# Reading a minibinder interface, substitution by substitution

Our starting point was an 85-residue minibinder that laid one of its strands alongside a strand of its target, D-glycero-beta-D-manno-heptose 1-phosphate adenylyltransferase from a Candidatus Woesearchaeota archaeon.

Starting design: ELFGFSSPEDQEALREFLRRYVRNQAGGLNLDRFLAQIDPDRGRLVVYLASEGNPDNPVVPVIFTKEYLRQQVRKVREERRRRGE

Target: MTNEKIKTISELKDISEELRNQNKIVITTNGVFDILHIGHIRYLQEAKKLGDVLIVAVNSDFSTKRIKGPKRPLNNEKDRVEALAALECVDYVAIFNEENPIKILEEIKPGIHAKGGDYNINQIIEKDAVEKNNGKIVLIPKVEGYSTSDLINKIIKAYANRDS

The two are predicted to dock like this:
Amino acid sequence: MTNEKIKTISELKDISEELRNQNKIVITTNGVFDILHIGHIRYLQEAKKLGDVLIVAVNSDFSTKRIKGPKRPLNNEKDRVEALAALECVDYVAIFNEENPIKILEEIKPGIHAKGGDYNINQIIEKDAVEKNNGKIVLIPKVEGYSTSDLINKIIKAYANRDS
Amino acid sequence: ELFGFSSPEDQEALREFLRRYVRNQAGGLNLDRFLAQIDPDRGRLVVYLASEGNPDNPVVPVIFTKEYLRQQVRKVREERRRRGE
């Protein structure tokens, strides 16, 4: 099956302009989404409920290494975007190379940009880029106990208990 | 009764969690500038946060799900029990 949800930034600009002309609400969120877990899925489902079309902007392998260090990502960008595209709540997925989503959000111009976790408003550097195009930021705190780091630690504890 | 929290202890814990959350977000924002709304169709709480340093900045909504609030209320109640409250 050709994955019609995976788009270039240029394609998303055109898609988003058409959706705005139809008075549809475009929602964006961004992240690495390295090892997809139920916390990601529940967050994305809540984000989709805010509007009509959910676009997930995914850090490239290059930008992930710059913000997370050389050991990340564990899953390459192609696999990460394909996993997200398989989710029913995700309408489009695109890769960006920058360390932050400001440029891709300036192209998409979403009506709503969702951020998860316990982000402080002052730490959302893309806030002005979203708001200058009449979008708004929405925070959706995630239920605790689900994280990539927690999963990694569980795997290490379970499978690396052989020591000389 | 408040978002499915009927006991006085749960409701007090919810208010304490919300005060902490707002303070952590704003570094001391006045609570009188925050509005909480129930979404009756989904049973979730929306809290509107004022932007810092500029009264003309848009309010940022925070969407609290029932699951998230239950988790946070239990944490606050456990802390209070541990402190002997």

Every structure and every change in binding described here was computed, not measured.

Picture the middle of the interface first. On binder strand 3, P61 and I63 made backbone hydrogen bonds with target L139, while V60, V62 and F64 covered hydrophobic surface running from target I121 to P141. From helix 1, Y21 leaned on target P141 and Q25 reached target Y119 through I121. Helix 2 followed the target's P141 to E144 loop, with Y68 lying along it and K75 forming a salt bridge to target E144.

That was our first lead. Each design was made from the current lead and compared with it.

## 1. L2->I + F34->L

L2->I + F34->L left predicted binding about where it was. Neither position, one in a loop and the other on strand 1, held a steady contact with the target before or after. The starting design remained the lead.

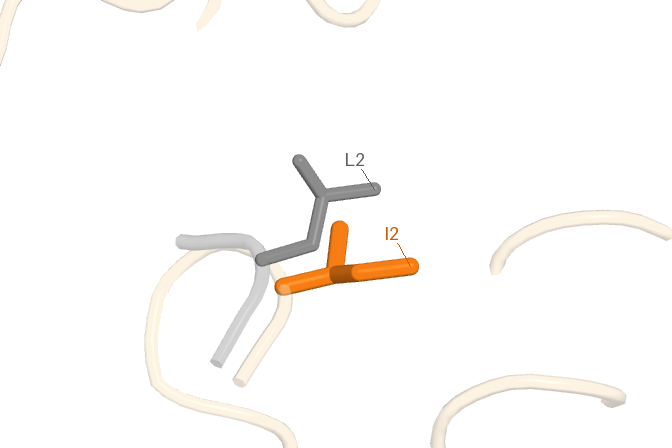
L2->I, with no target residue near enough to draw; close-ups show old side chains in gray, new ones in orange and target residues in blue. Only one of the repeated predictions is pictured each time, with dashes for its possible hydrogen bonds; the text counts only contacts that most of the models share.

## 2. Q25->L + P61->I

Q25->L + P61->I gave a better predicted binder. On helix 1, glutamine's side chain had hydrogen-bonded to the backbone of target Y119 and I121. Leucine instead rested against target N120 and L139, and its backbone bonded to that of I121.

On strand 3, I61 kept proline's contacts with target V138 and L139 and added a backbone hydrogen bond to I137. Proline lacks an amide hydrogen, so replacing it plausibly extended the strand pairing, though either substitution could have driven the gain. Binder L49 let go of target I121, and binder V60 of target I137. Both substitutions were carried forward.

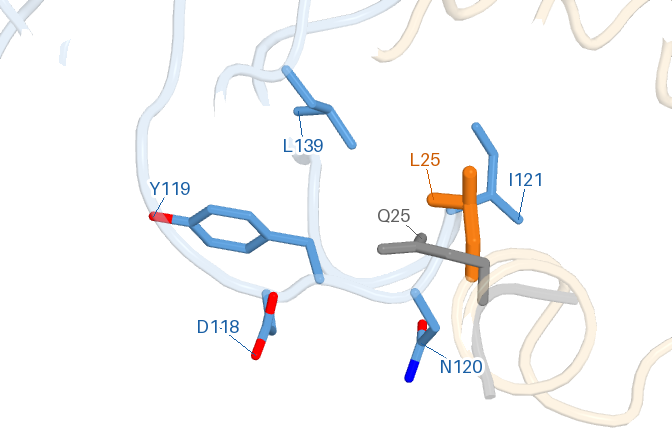
Q25->L beside target D118, Y119, N120, I121 and L139.

## 3. F34->I + L35->I

With F34->I + L35->I, the prediction was essentially unchanged. These neighbors on strand 1 stayed hydrophobic and made no lasting target contact in either form. Neither substitution was kept.

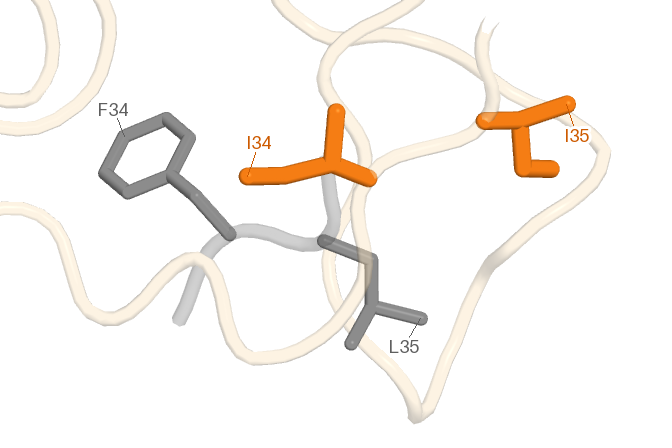
F34->I + L35->I, with the old binder laid onto the new pose and no target residue near enough to draw.

## 4. Y21->F + L25->Y + E67->S

Y21->F + L25->Y + E67->S produced a large predicted loss. Y21 had sat against target P141, whereas phenylalanine only grazed it and D118. The bulkier Y25 touched target N120, I121 and L139 but lacked leucine's backbone bond to I121. On helix 2, the short, neutral serine gave up glutamate's salt bridge with target R42 and most of its contact with V143. Binder I61 also lost its packing against target V138. With so much disturbed, no single cause stood out, and the lead stayed.

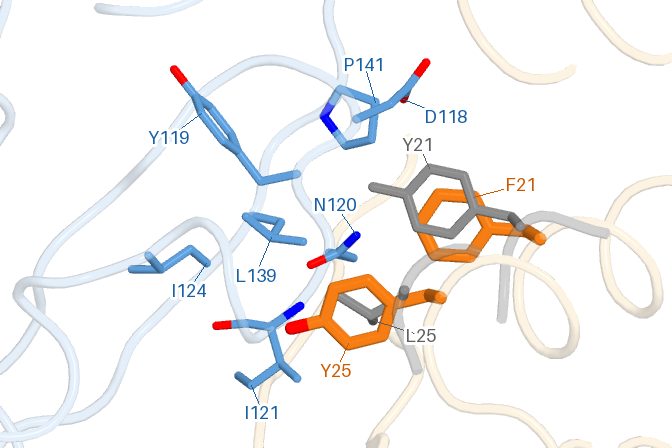
L25->Y and Y21->F among target residues including D118, N120, I121, L139 and P141.

## 5. E12->R + V46->D + I63->M

E12->R + V46->D + I63->M outperformed the current lead in silico. Positions 12, on helix 1, and 46, on strand 2, had no steady target contact either way. On strand 3, methionine did what isoleucine had done, touching target V138 and pairing with the L139 backbone. Binder L25 gained packing against target I121, but contacts at the substituted positions did not explain the result. All three substitutions entered the lead.

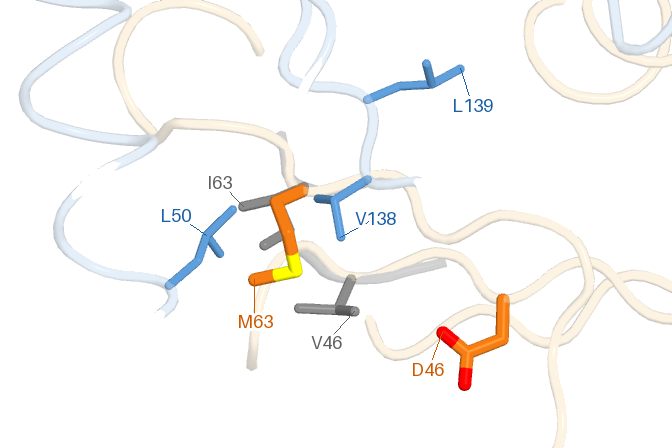
I63->M and V46->D, shown with target L50, V138 and L139.

## 6. L25->Q + I61->L + Y68->K

L25->Q + I61->L + Y68->K was a far poorer predicted binder and was dropped. It could not be placed reliably on the target, so we had only the old contacts to reason from. L25 had engaged target N120 and I121, I61 had paired with the target strand, and Y68 had covered target P141, K142 and V143. Changing all three regions together may have removed too much hydrophobic support.

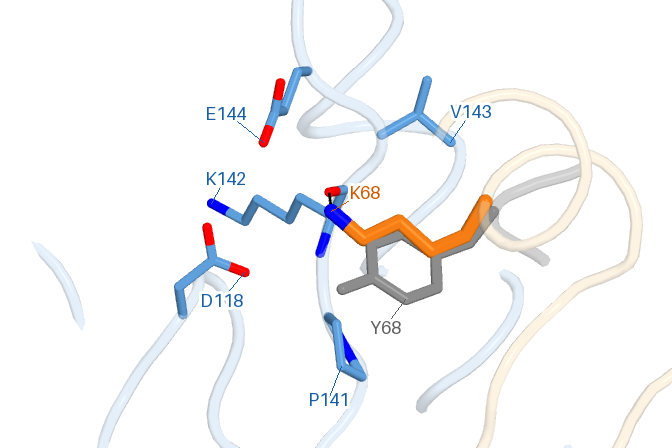
Y68->K with target D118, P141, K142, V143 and E144.

## 7. G4->A + L49->E

G4->A + L49->E was predicted to diminish binding sharply. Neither G4, in a loop, nor L49, on strand 2, had steadily touched the target in the lead, yet the variant had no dependable placement. The contacts offered no explanation, although a charge at a hydrophobic position might have disturbed the binder's own fold. The lead was unchanged.

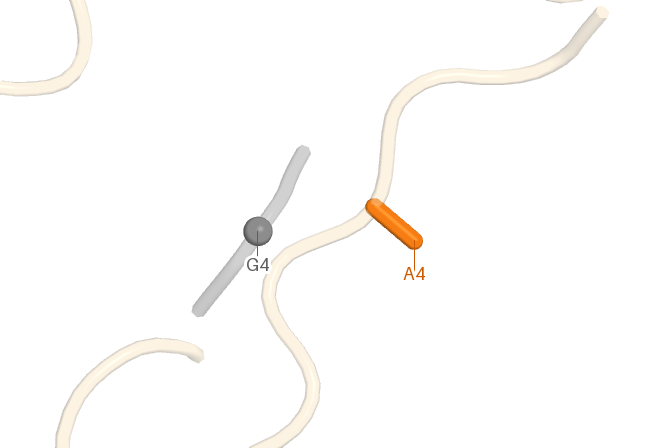
G4->A, with the variant laid onto the earlier pose and no target residue near enough to draw.

## 8. V62->T + Q72->Y

V62->T + Q72->Y underperformed badly in silico and was set aside. Its position on the target was uncertain. In the lead, V62 on strand 3 had nestled against target L139 and P141, while Q72 on helix 2 had only brushed E144. Threonine has roughly valine's shape but trades a methyl for a hydroxyl, which probably suited that nonpolar patch poorly. The tyrosine could also have contributed.

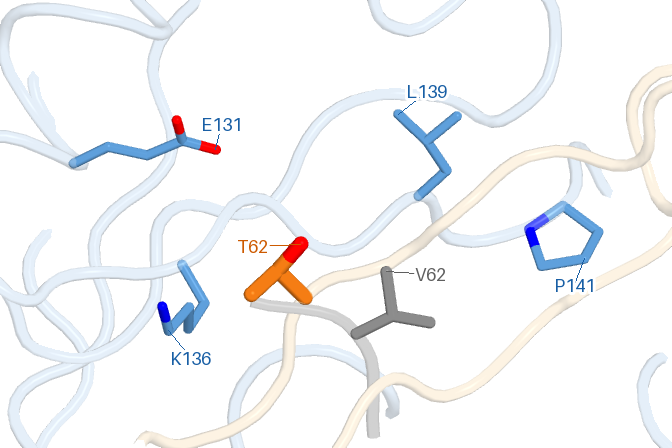
V62->T with target E131, K136, L139 and P141.

## 9. F34->M + Y68->S

Under F34->M + Y68->S, the modelled interface deteriorated greatly. In the current lead, F34 reached target I121, and methionine did not. Serine scarcely reached target P141, K142 and V143, which the tyrosine ring had covered, and binder E67 lost its salt bridge to target R42. Together with design 6, this suggested that the target loop favored a broad ring, though Y68 had not been changed alone. The lead stood.

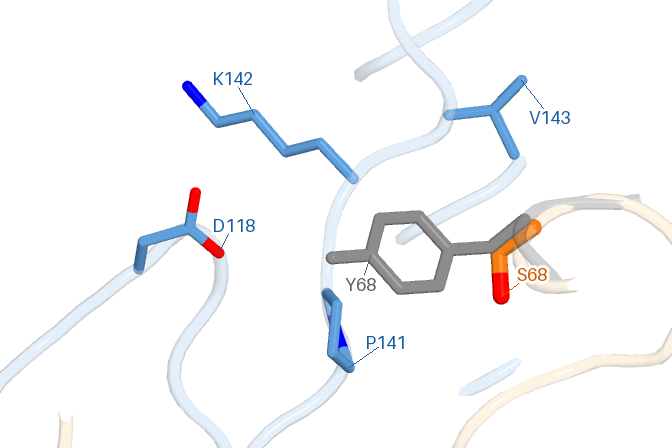
Y68->S beside target D118, P141, K142 and V143.

## 10. P58->K + Q72->V

P58->K + Q72->V brought a steep predicted loss and was not kept. P58, in a binder loop, had made glancing contact with target K136. Lysine put another positive charge close to that residue, so repulsion was a reasonable suspect. Valine at 72 also gave up glutamine's faint contact with target E144.

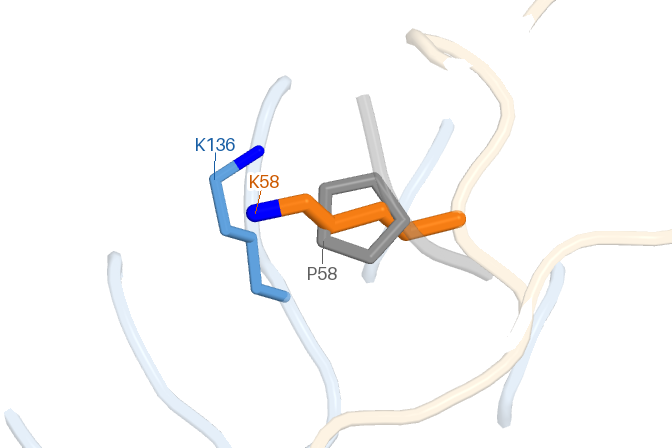
P58->K next to target K136.

## 11. V47->K + I61->L

V47->K + I61->L made a much poorer predicted binder, and no trustworthy complex emerged. V47, on strand 2, had made no steady target contact, so lysine may have acted through the fold. I61 had touched target V138 and bonded to the backbones of I137 and L139. Leucine lacks isoleucine's strand-favoring beta branch, but here, as in design 6, its effect could not be separated out. Both substitutions were discarded.

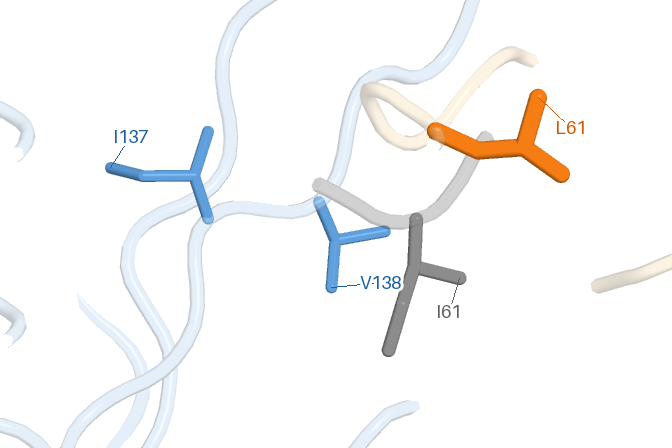
I61->L, laid onto the earlier pose, with target I137 and V138.

## 12. Y21->R + L29->H + Q72->D

For Y21->R + L29->H + Q72->D, the predicted loss was large. The new contacts could not be read with confidence. Previously, Y21 had rested on target P141, loop residue L29 had skimmed target N122, and Q72 had brushed target E144. Aromatic rings stack well against proline, so losing Y21 was one plausible cause. The lead remained in place.

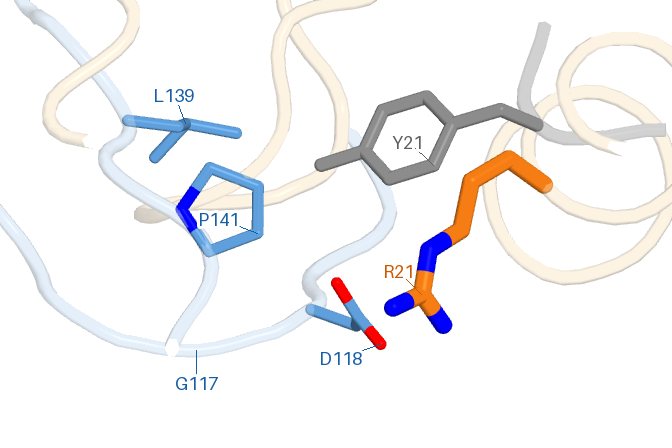
Y21->R, laid onto the earlier pose, with target G117, D118, L139 and P141.

## 13. M63->L + E67->L

M63->L + E67->L underperformed in silico and was not adopted. Notice that L63 touched more of the target, adding L50 and I140 to methionine's contacts. L67, however, kept target V143 while losing the salt bridge with target R42. Binder L25 and F34 also lost packing against target I121, as did binder V59 against target K127. The added hydrophobic contact apparently did not make up for these losses.

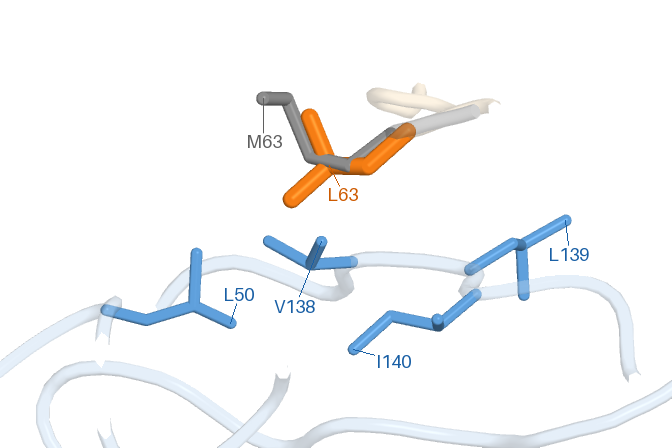
M63->L among target L50, V138, L139 and I140.

## 14. G43->A + M63->I

With G43->A + M63->I, the modelled interface improved, and this became the current lead. Position 43, on strand 2, had no steady target contact either way. The restored I63 kept the backbone bond to target L139 without methionine's packing against V138.

Elsewhere, binder G27 gained a backbone hydrogen bond to target N122 and the binder's own R42 settled against target K49, while binder F34 and V59 released target I121 and K127, respectively. Alanine may have stiffened strand 2 beside binder R42, but its effect was not isolated.

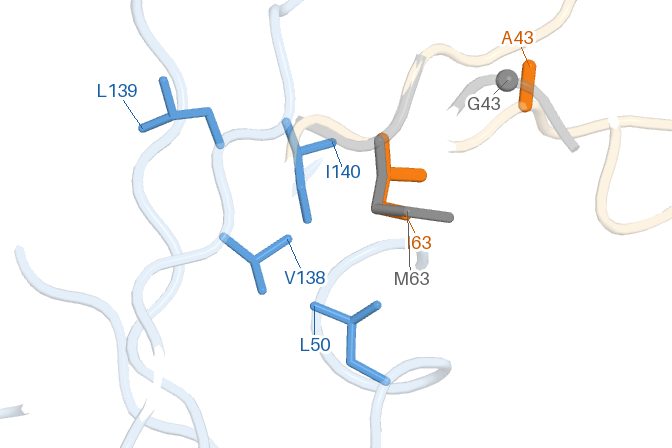
M63->I and G43->A, shown with target L50, V138, L139 and I140.

## 15. I63->M + K75->N

I63->M + K75->N was predicted to diminish binding greatly, so the lead held. Methionine regained target V138 and binder F34 returned to target I121, while the new contacts with target N122 and K49 disappeared. On helix 2, the shorter, neutral asparagine replaced a salt bridge to target E144 with a marginal touch. Since an earlier lead had carried M63, the lost charge pair seemed the likelier reason for so large a drop.

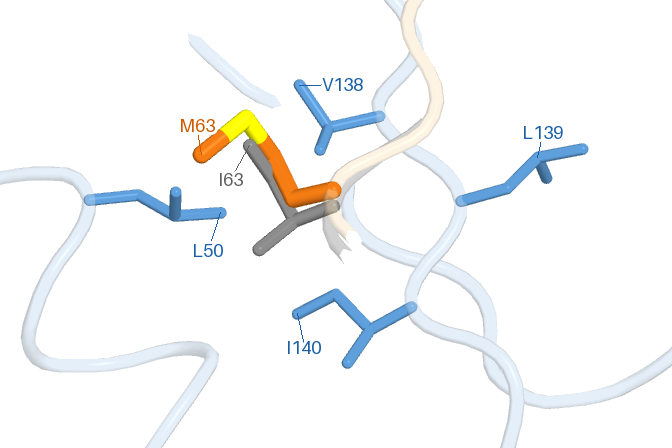
I63->M with target L50, V138, L139 and I140.

## 16. E67->L + K75->Y

E67->L + K75->Y underperformed by a wide margin in silico and was dropped. Leucine again kept target V143 but could not pair with target R42, and tyrosine hardly engaged target E144. Binder V59 regained target K127, while binder R42 left target K49. Alongside designs 4, 13 and 15, this suggested that helix 2 relied on complementary charges.

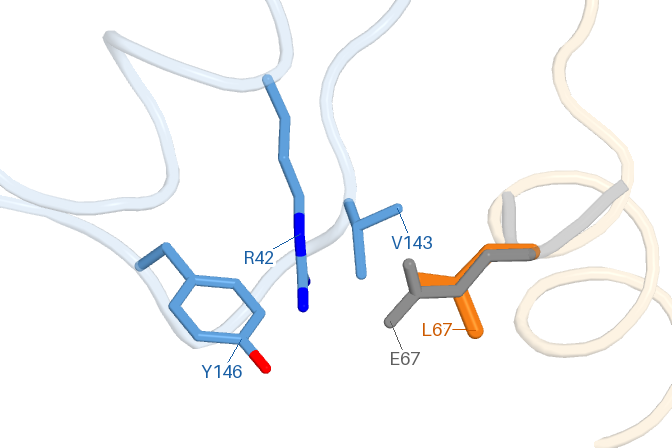
E67->L beside target R42, V143 and Y146.

## 17. L29->M + F64->P

L29->M + F64->P led to a severe predicted loss and was not retained. No reliable binding arrangement was found. In the lead, L29 had rested against target I121 and F64 against target P141. Proline removed both an aromatic ring and a backbone amide hydrogen, and probably distorted strand 3, although methionine's share was unknown.

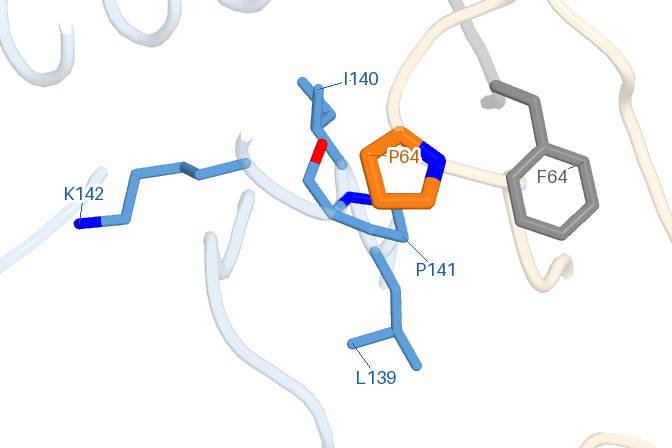
F64->P, laid onto the earlier pose, with target L139, I140, P141 and K142.

## What the predictions favored

Design 14 was the best overall, a far better predicted binder than the start, with a confidently modelled interface. It carried E12->R + Q25->L + G43->A + V46->D + P61->I, position 63 having returned to isoleucine.

Final design: ELFGFSSPEDQRALREFLRRYVRNLAGGLNLDRFLAQIDPDRARLDVYLASEGNPDNPVVIVIFTKEYLRQQVRKVREERRRRGE

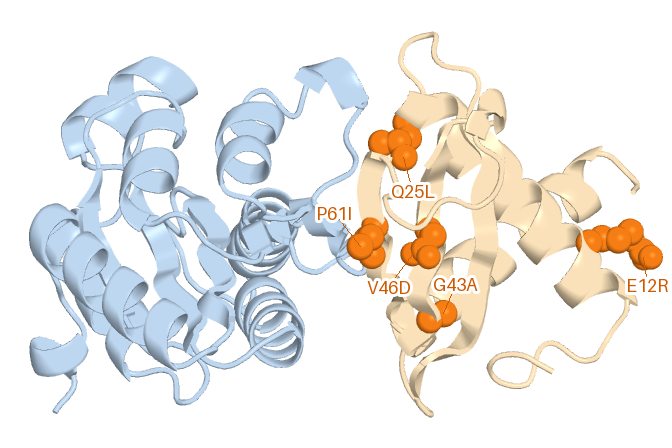
The final complex, with the target in pale blue, the binder in pale orange and side chains that differ from the start as orange spheres.

So what did this target want? Substitutions always came in groups, so the lessons for single positions remained inferences. The predictions favored a hydrophobic binder strand paired with the backbone of target L139, with isoleucine at 61, valine at 62, isoleucine or methionine at 63 and phenylalanine at 64. Around it, they favored leucine at 25 against target I121 and tyrosines at 21 and 68 against target P141. On helix 2, they favored an acid at 67 facing target R42 and a base at 75 facing target E144.

They disfavored designs that put proline or a polar side chain into the pairing strand, removed those rings or salt bridges, or set a positive charge beside target K136. They also gave reason to avoid new charges at binder positions 47 and 49, even without a steady target contact there.